Antibody variants against an Anaerostipes DUF6673 domain-containing protein

The starting design is an antibody Fv that sits, mainly through VH, across helices and a loop of a DUF6673 domain-containing protein from Anaerostipes. All structures and effects on binding here are computed rather than measured.

Target: MNKIFKWNGAEFKFSALDADMIERFNNVKQQTFEELMEYEKKHGIDGALNAEGVRAECKIIDQTFDKLLGDGAAKKMFSDTDIHERVAAFNKLVKSPL

Starting design: VH: QVQLQESGPGLVKPSETLSLTCTVSGFTNTAAQNHWVRQAPGKGLEWLGVIDNFVMSSYNTPFTSRLTISVDTSKNQFSLKLSSVTAADTAVYYCARSFGKAIQHWGQGTLVTVSS VL: EIVLTQSPDFQSVTPKEKVTITCRASQSVSNLLHWYQQKPDQSPKLLIKHASELHSGIPSRFSGSGSGTDFTLTINSLEAEDAATYYCQQSYSSPWTFGQGTKLEIK

Backbone model:
């Protein structure tokens, strides 16, 4: 059974979920969180980021989508540098019915 | 630059659900954590719980059965629902945001009174 | 749950004096102990993080020290605007907990 993930008119098919796919999603989620934490530890000012930091974190999450959905996935999904939209899209993907 | 603002009803009847929303403005760390803290009149600070932007949460032990903390990252908001309230839940409620395990930003606080 | 006990509960102080507030944890919290200031009718404000790190924008008359179970907040040369309630808080383990507070008044 193929699952379809949709965001901003972009559609992505991938194989039906199995134990290996669940583990892969969890590993990539953990890796993404660790990358965000490391960036913020180096570059955050009093719990905040500047515009450069927001762009950098958008790239981190975009790489996550490209790893999970295929090269160029994030470019089809997002037209701006909205970090909150990217986090919302990722949470939707992870919570999508398996 | 980061600002937090609580919103919701200031008066809640006993046995009903207290519901608050915190709106976050400004550029903030994505891995930051979102907290609710309350302060009964004339009393100290009480930590209620936390949720991050990836929906990982933890609640203070007395509240685990009554408290739900939620996050909506597309709206840059997080929320509190506390069910079955009593007069003991009357307090100023603060939303707050932490990074590096220290709370760095606090909302202005909103008084919620539980009364008939 | 980790209990934080502050001392004293209340202190009336004269401007320019040195003020010391202590916080004792019921078990080690490493350096994950933070200090907040709360003025009347205001939200708390972070002063010191990770036991001894001065938060951005906080006057250098504030300092923190300690690790493990015994922590101290020091105000060198108290200013009138420092009249407030001070809280320690640990983030070493869930649930996060606050001390009971120390109220400073100006005499």
């Amino acid at each position: 059974m193929n699952k379809i993930f949709k965001w901003n008119g972009a559609e992505f098919k991938f194989s039906a979920l199995d134990a290996d796919m669940i583990e892969r999603f969890n590993n990539v989620k953990q890796q993404t969180f660790e990358e965000l934490m490391e960036y913020e530890k180096k570059h955050g000012i009093d719990g905040a980021l500047n515009a450069e930091g927001v762009r950098a974190e958008c790239k981190i999450i975009d790489q996550t989508f490209d790893k999970l959905l295929g090269d160029g996935a994030a470019k089809k999904m997002f037209s701006d540098t909205d970090i909150h939209e990217r986090v919302a899209a990722f949470n939707k993907l992870v919570k999508s019915p398996l | 630059q980061v600002q937090l603002q609580e919103s919701g009803p200031g008066l809640v009847k006993p046995s009903e659900t207290l519901s608050l929303t915190c709106t976050v403005s400004g550029f903030t760390n994505t891995a930051a954590q979102n907290h609710w803290v309350r302060q009964a009149p004339g009393k100290g600070l009480e930590w209620l719980g936390v949720i991050d932007n990836f929906v990982m949460s933890s609640y203070n032990t007395p509240f685990t059965s009554r408290l739900t903390i939620s996050v909506d990252t597309s709206k840059n908001q997080f929320s509190l629902k506390l069910s079955s309230v009593t007069a003991a839940d009357t307090a100023v409620y603060y939303c707050a945001r932490s990074f590096g395990k220290a709370i760095q930003h606090w909302g202005q606080g909103t008084l919620v009174t539980v009364s008939s | 749950e980790i209990v934080l006990t502050q001392s004293p509960d209340f202190q009336s102080v004269t401007p320019k004096e040195k003020v010391t507030i202590t916080c004792r944890a019921s078990q080690s919290v490493s350096n994950l102990l933070h200090w907040y200031q709360q003025k009347p009718d205001q939200s708390p404000k972070l002063l010191i993080k990770h036991a001894s790190e001065l938060h951005s924008g906080i006057p250098s008359r504030f300092s923190g020290s300690g690790s493990g179970t015994d922590f101290t907040l020091t105000i060198n040369s108290l200013e009138a605007e420092d009249a407030a309630t001070y809280y320690c808080q640990q983030s070493y383990s869930s649930p996060w907990t606050f001390g009971q507070g120390t109220k400073l008044e100006i005499k």

Numbering is sequential along each chain, and antibody residues are marked VH or VL. CDR-H1 lies around target E40 and the loop at G47 to L49, while VH F54 rests against target F33, L36 and F90. The VH framework reaches target H84 and V87, and CDR-H3 and VL meet target D46. Each candidate is built on and compared with the working design, the best so far.

VH F27Y/D52Y is predicted to bind worse. It adds a hydroxyl to the ring lying against target V54 and puts a bulky aromatic where aspartate grazed target F33. The candidate cannot be placed reliably, so the cause is unclear.

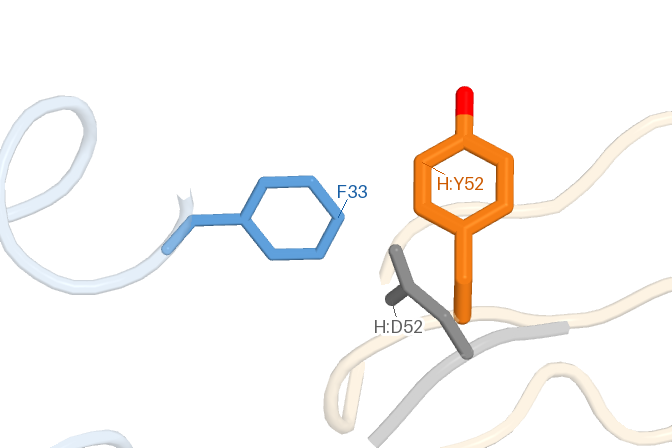
VH D52Y is overlaid on the earlier pose near target F33, with the old side chain gray, the new one orange and the target blue. Here and below, any dashes link polar atoms that lie close in one sampled model; the text goes by what most predictions agree on, which may be fewer bonds.

VH A31K/F54M/Q104K gives a predicted loss. VH A31 lay against target F33 and M37, VH F54 covered the neighboring hydrophobic patch, and VH Q104 contacted target D46 and G47. No dependable pose emerges to separate the added charges from the missing ring.

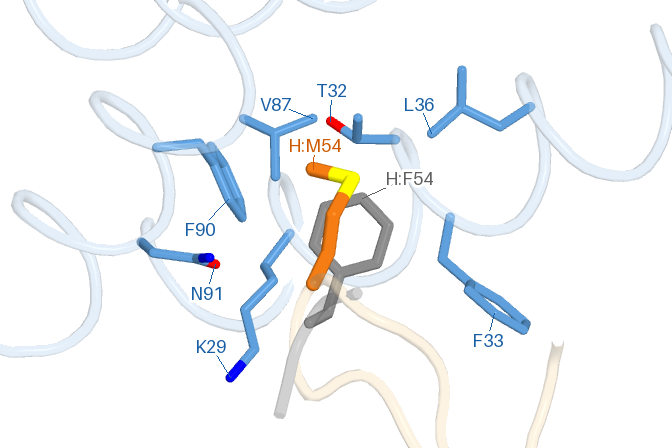
VH F54M is shown with target F33, L36, V87 and F90.

With VH N53R/F54M, predicted affinity falls. The original pair supplied a backbone hydrogen bond to target N91 and aromatic packing, and the new arrangement is uncertain. Methionine may cover the patch less well than a flat ring, though it is never tested alone.

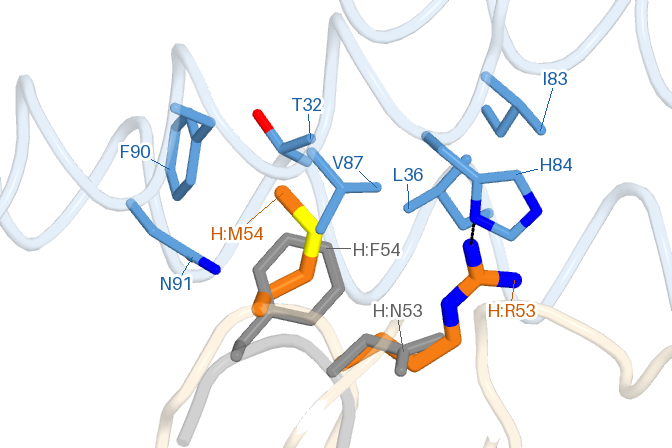
VH N53R/F54M appears beside target L36, V87, F90 and N91.

VH F27V brings a predicted gain and becomes the working design. Packing against target V54 gives way to a hydrogen bond between the backbones of VH V27 and target L49. VH A31 also reaches target L36, while VH T73 loses its bond to target A88. The smaller residue may let CDR-H1 settle differently.

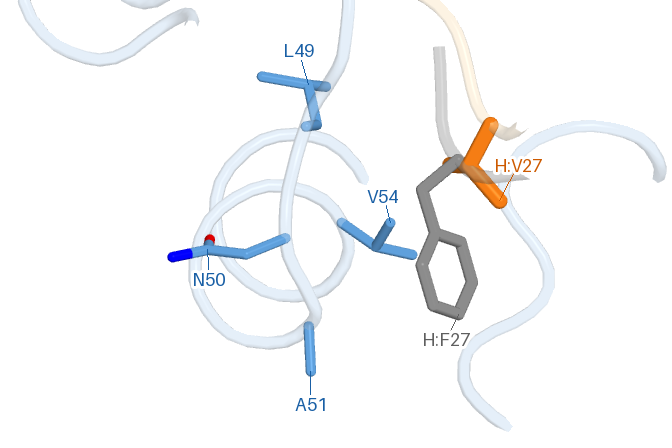
VH F27V is shown near target L49 and V54.

VH T30E is predicted to bind far worse. Threonine touched target L36 and hydrogen-bonded to target E57 and, through its backbone, E40. The candidate has no reliable pose, but a longer, negative side chain would plausibly be repelled between those two acids.

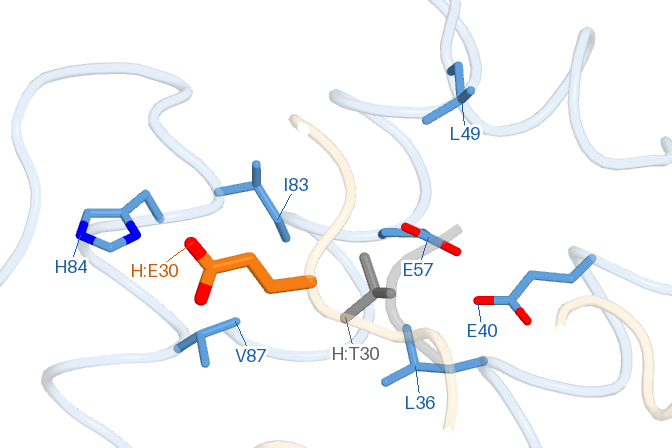
VH T30E is drawn among target L36, E40 and E57.

For VH T28F/T30H, predicted affinity is much lower. VH T28 only skimmed target G47 to L49, whereas VH T30 bonded to target E57. Two rings may crowd this stretch, although their placement is too uncertain to blame either.

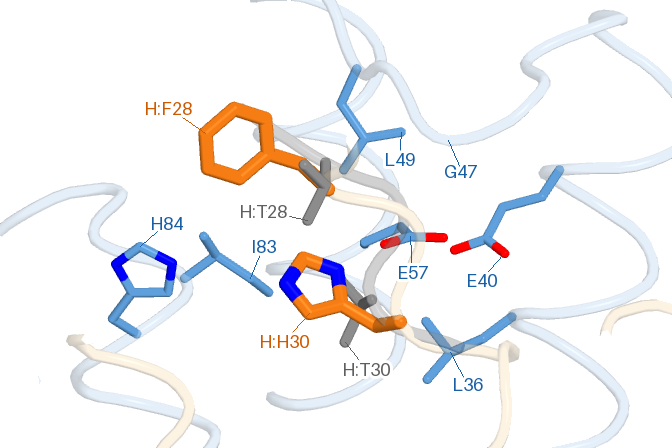
VH T28F/T30H appears with target E40, G47, L49 and E57.

VH A31Y produces a large predicted loss. Alanine fitted against target F33, L36 and M37, with its backbone bonded to target E40. No trustworthy pose results, and one inference is that a broad, rigid ring does not fit this close to the helix.

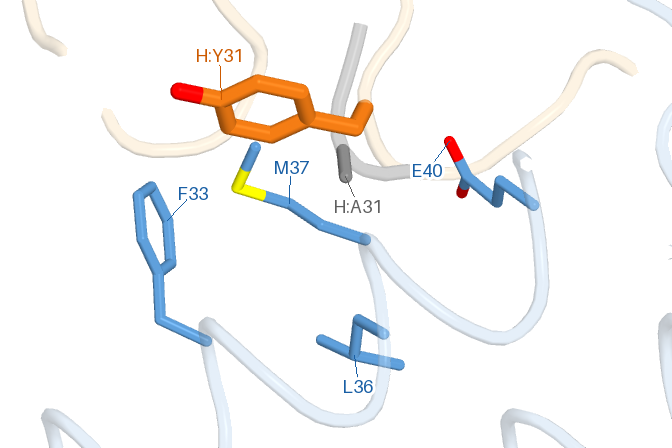
VH A31Y is shown with target F33, L36, M37 and E40.

VH V27F/M56S with VL S52T leaves predicted affinity about unchanged and is not kept. The restored phenylalanine touches target L49 and V54 and retains the backbone bond to L49, so that bond does not require valine. VH position 56 loses a marginal touch on target K29, and VL position 52 has no stable contact either way.

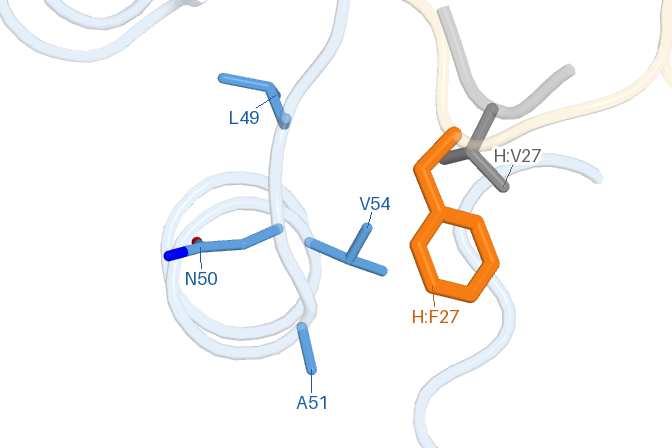
VH V27F is drawn beside target L49, N50, A51 and V54.

With VH V27F/M56S/G100L, predicted affinity rises, and all three substitutions carry forward. VH F27 again combines the target L49 bond with packing on V54, while VH L100 brushes target M37 and K41, where glycine made no lasting contact. Comparison with the previous candidate points to leucine, perhaps for its added nonpolar surface, though the two also differ at VL position 52.

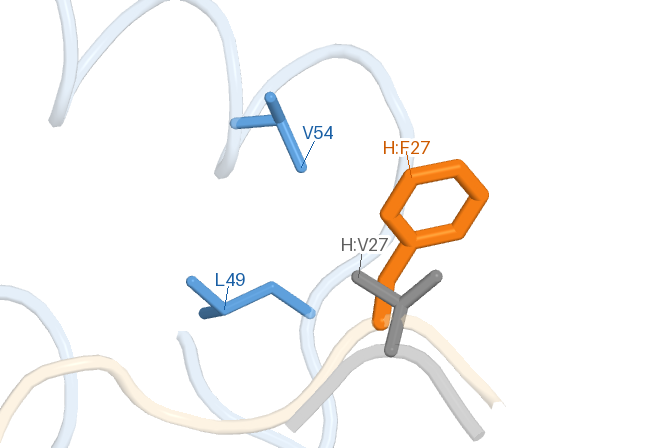
VH V27F appears with target L49 and V54.

The modelled interface deteriorates sharply with VH D52E/F54W. Tryptophan meets the same target residues as phenylalanine, F33, L36, V87 and F90, and the glutamate loses aspartate's faint touch on target F33. Some contacts even form elsewhere, so the contacts do not explain this result.

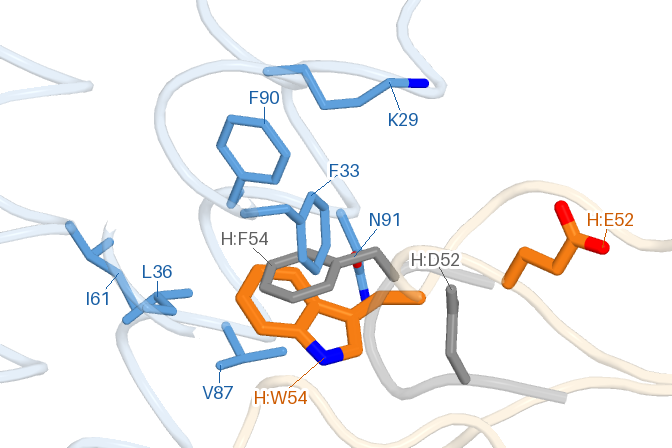
VH D52E/F54W is shown with target F33, L36, V87 and F90.

VH A32S/V55P with VL K49Q is predicted to bind worse. Serine, like alanine, only grazes target E40, and the proline's backbone bonds to target K29. Despite new packing on target F33 and K41, the VL salt bridge to target D46 disappears, and VH F27 loses its target L49 bond and V54 packing. Either the missing charge or a shifted CDR-H1 could be responsible.

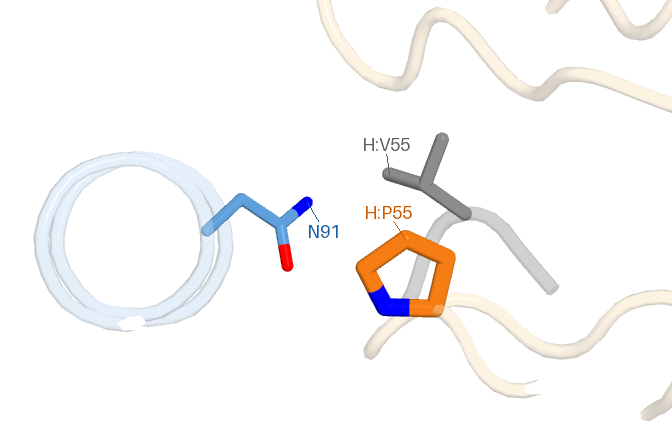
VH V55P is drawn near target N91.

VH V55E improves the modelled interface and joins the working design. Valine hardly reached target N91, whereas glutamate lies against it and forms a salt bridge with target K95. The charge pair appears to outweigh the loss of CDR-H1 backbone bonds to target G47 and L49.

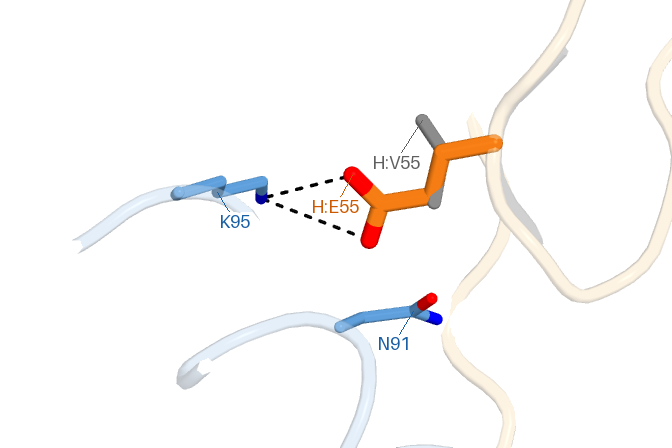
VH V55E is shown with target N91 and K95.

Predicted affinity falls with VH E55R. Arginine still rests against target N91, but the salt bridge is gone and a positive charge now lies near target K95. Length alone seems insufficient here.

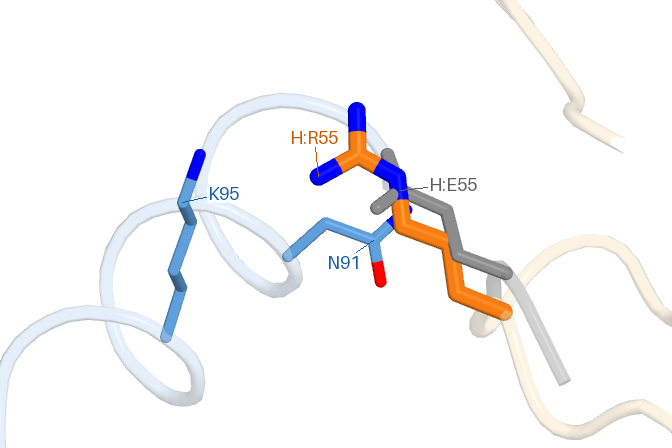
VH E55R appears beside target N91 and K95.

VH N29M/F54L/F99Y gives a predicted loss. Methionine spreads along the target loop but gives up asparagine's hydrogen bond to target E40. Leucine trades target L36 for T32, and tyrosine loses the packing on target E40 and K41, only brushing G47. Any of the three could contribute.

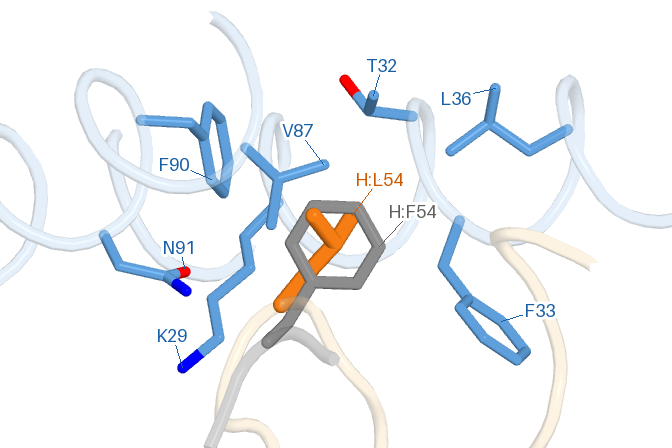
VH F54L is drawn among target T32, F33, L36, V87 and F90.

For VH E55G, predicted affinity is lower. Glycine keeps neither the packing on target N91 nor the salt bridge to K95. Together with valine and arginine, this suggests that the position benefits specifically from an acid that reaches the lysine.

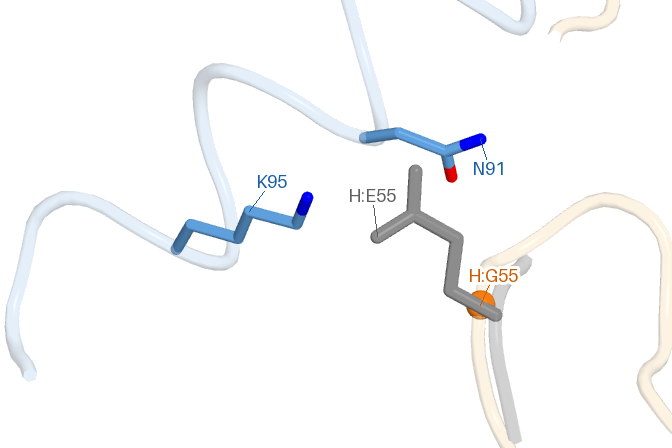
VH E55G is shown near target N91 and K95.

VH N29Q/A31R is predicted to bind better and is kept. Glutamine still lies against target E40 and G47, exchanging the hydrogen bond to E40 for a backbone bond with G47. Arginine preserves alanine's contacts, adds packing on target E40 and bonds to the backbone of target F33. VH F27 also regains its target L49 bond, and VH V2 meets target G47 and A48. A flexible arginine may follow the helix where tyrosine could not, but the two substitutions cannot be credited separately.

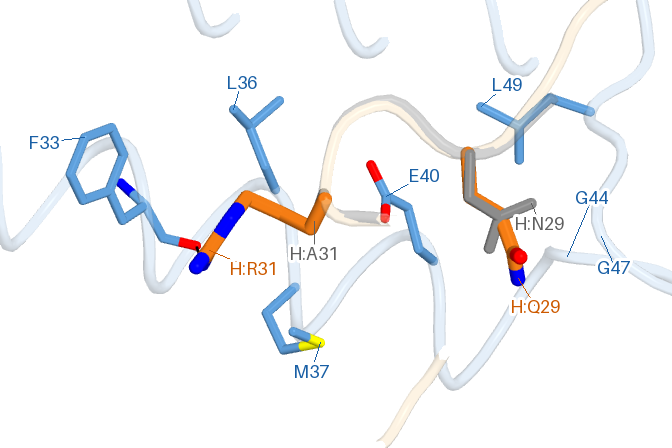
VH N29Q/A31R appears with target F33, L36, M37, E40 and G47.

This candidate is the best overall. It carries VH N29Q/A31R/V55E/M56S/G100L relative to the start, its predicted affinity is far higher, and its interface is modelled with confidence.

Final design: VH: QVQLQESGPGLVKPSETLSLTCTVSGFTQTRAQNHWVRQAPGKGLEWLGVIDNFESSSYNTPFTSRLTISVDTSKNQFSLKLSSVTAADTAVYYCARSFLKAIQHWGQGTLVTVSS VL: EIVLTQSPDFQSVTPKEKVTITCRASQSVSNLLHWYQQKPDQSPKLLIKHASELHSGIPSRFSGSGSGTDFTLTINSLEAEDAATYYCQQSYSSPWTFGQGTKLEIK

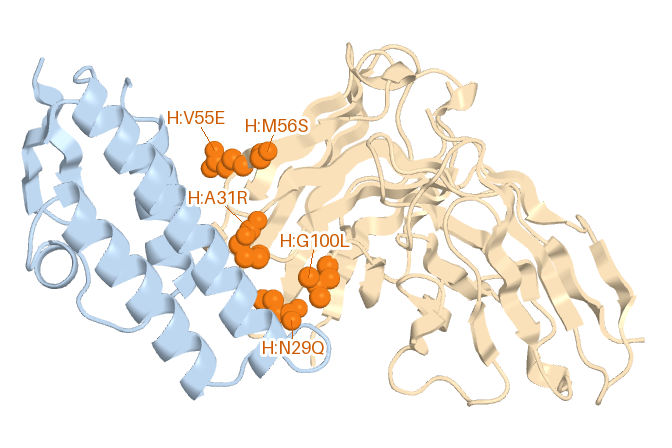
The final complex shows the target in pale blue and the antibody in pale orange, with side chains that differ from the start as orange spheres.

The predictions favor a binder whose CDR-H1 fits closely between the target's E40 helix and its G47 to L49 loop. VH position 30 does best with a small hydrogen-bonding threonine toward target E57, flanked by the flexible polar pair VH Q29 and R31. At VH position 27, either valine or phenylalanine allows a backbone bond to target L49. In CDR-H2, the predictions favor phenylalanine at VH position 54 for the hydrophobic patch of target F33, L36, V87 and F90, and glutamate at VH position 55 for target K95. Nonpolar VH F99 and L100 suit the surface around target M37 and K41.

The clearest things to avoid are an acid at VH position 30, a bulky ring at VH position 31 and loss of the acid at VH position 55. Replacing VH F54, VH F99 or VL K49 also accompanies predicted losses, though only in combination with other substitutions.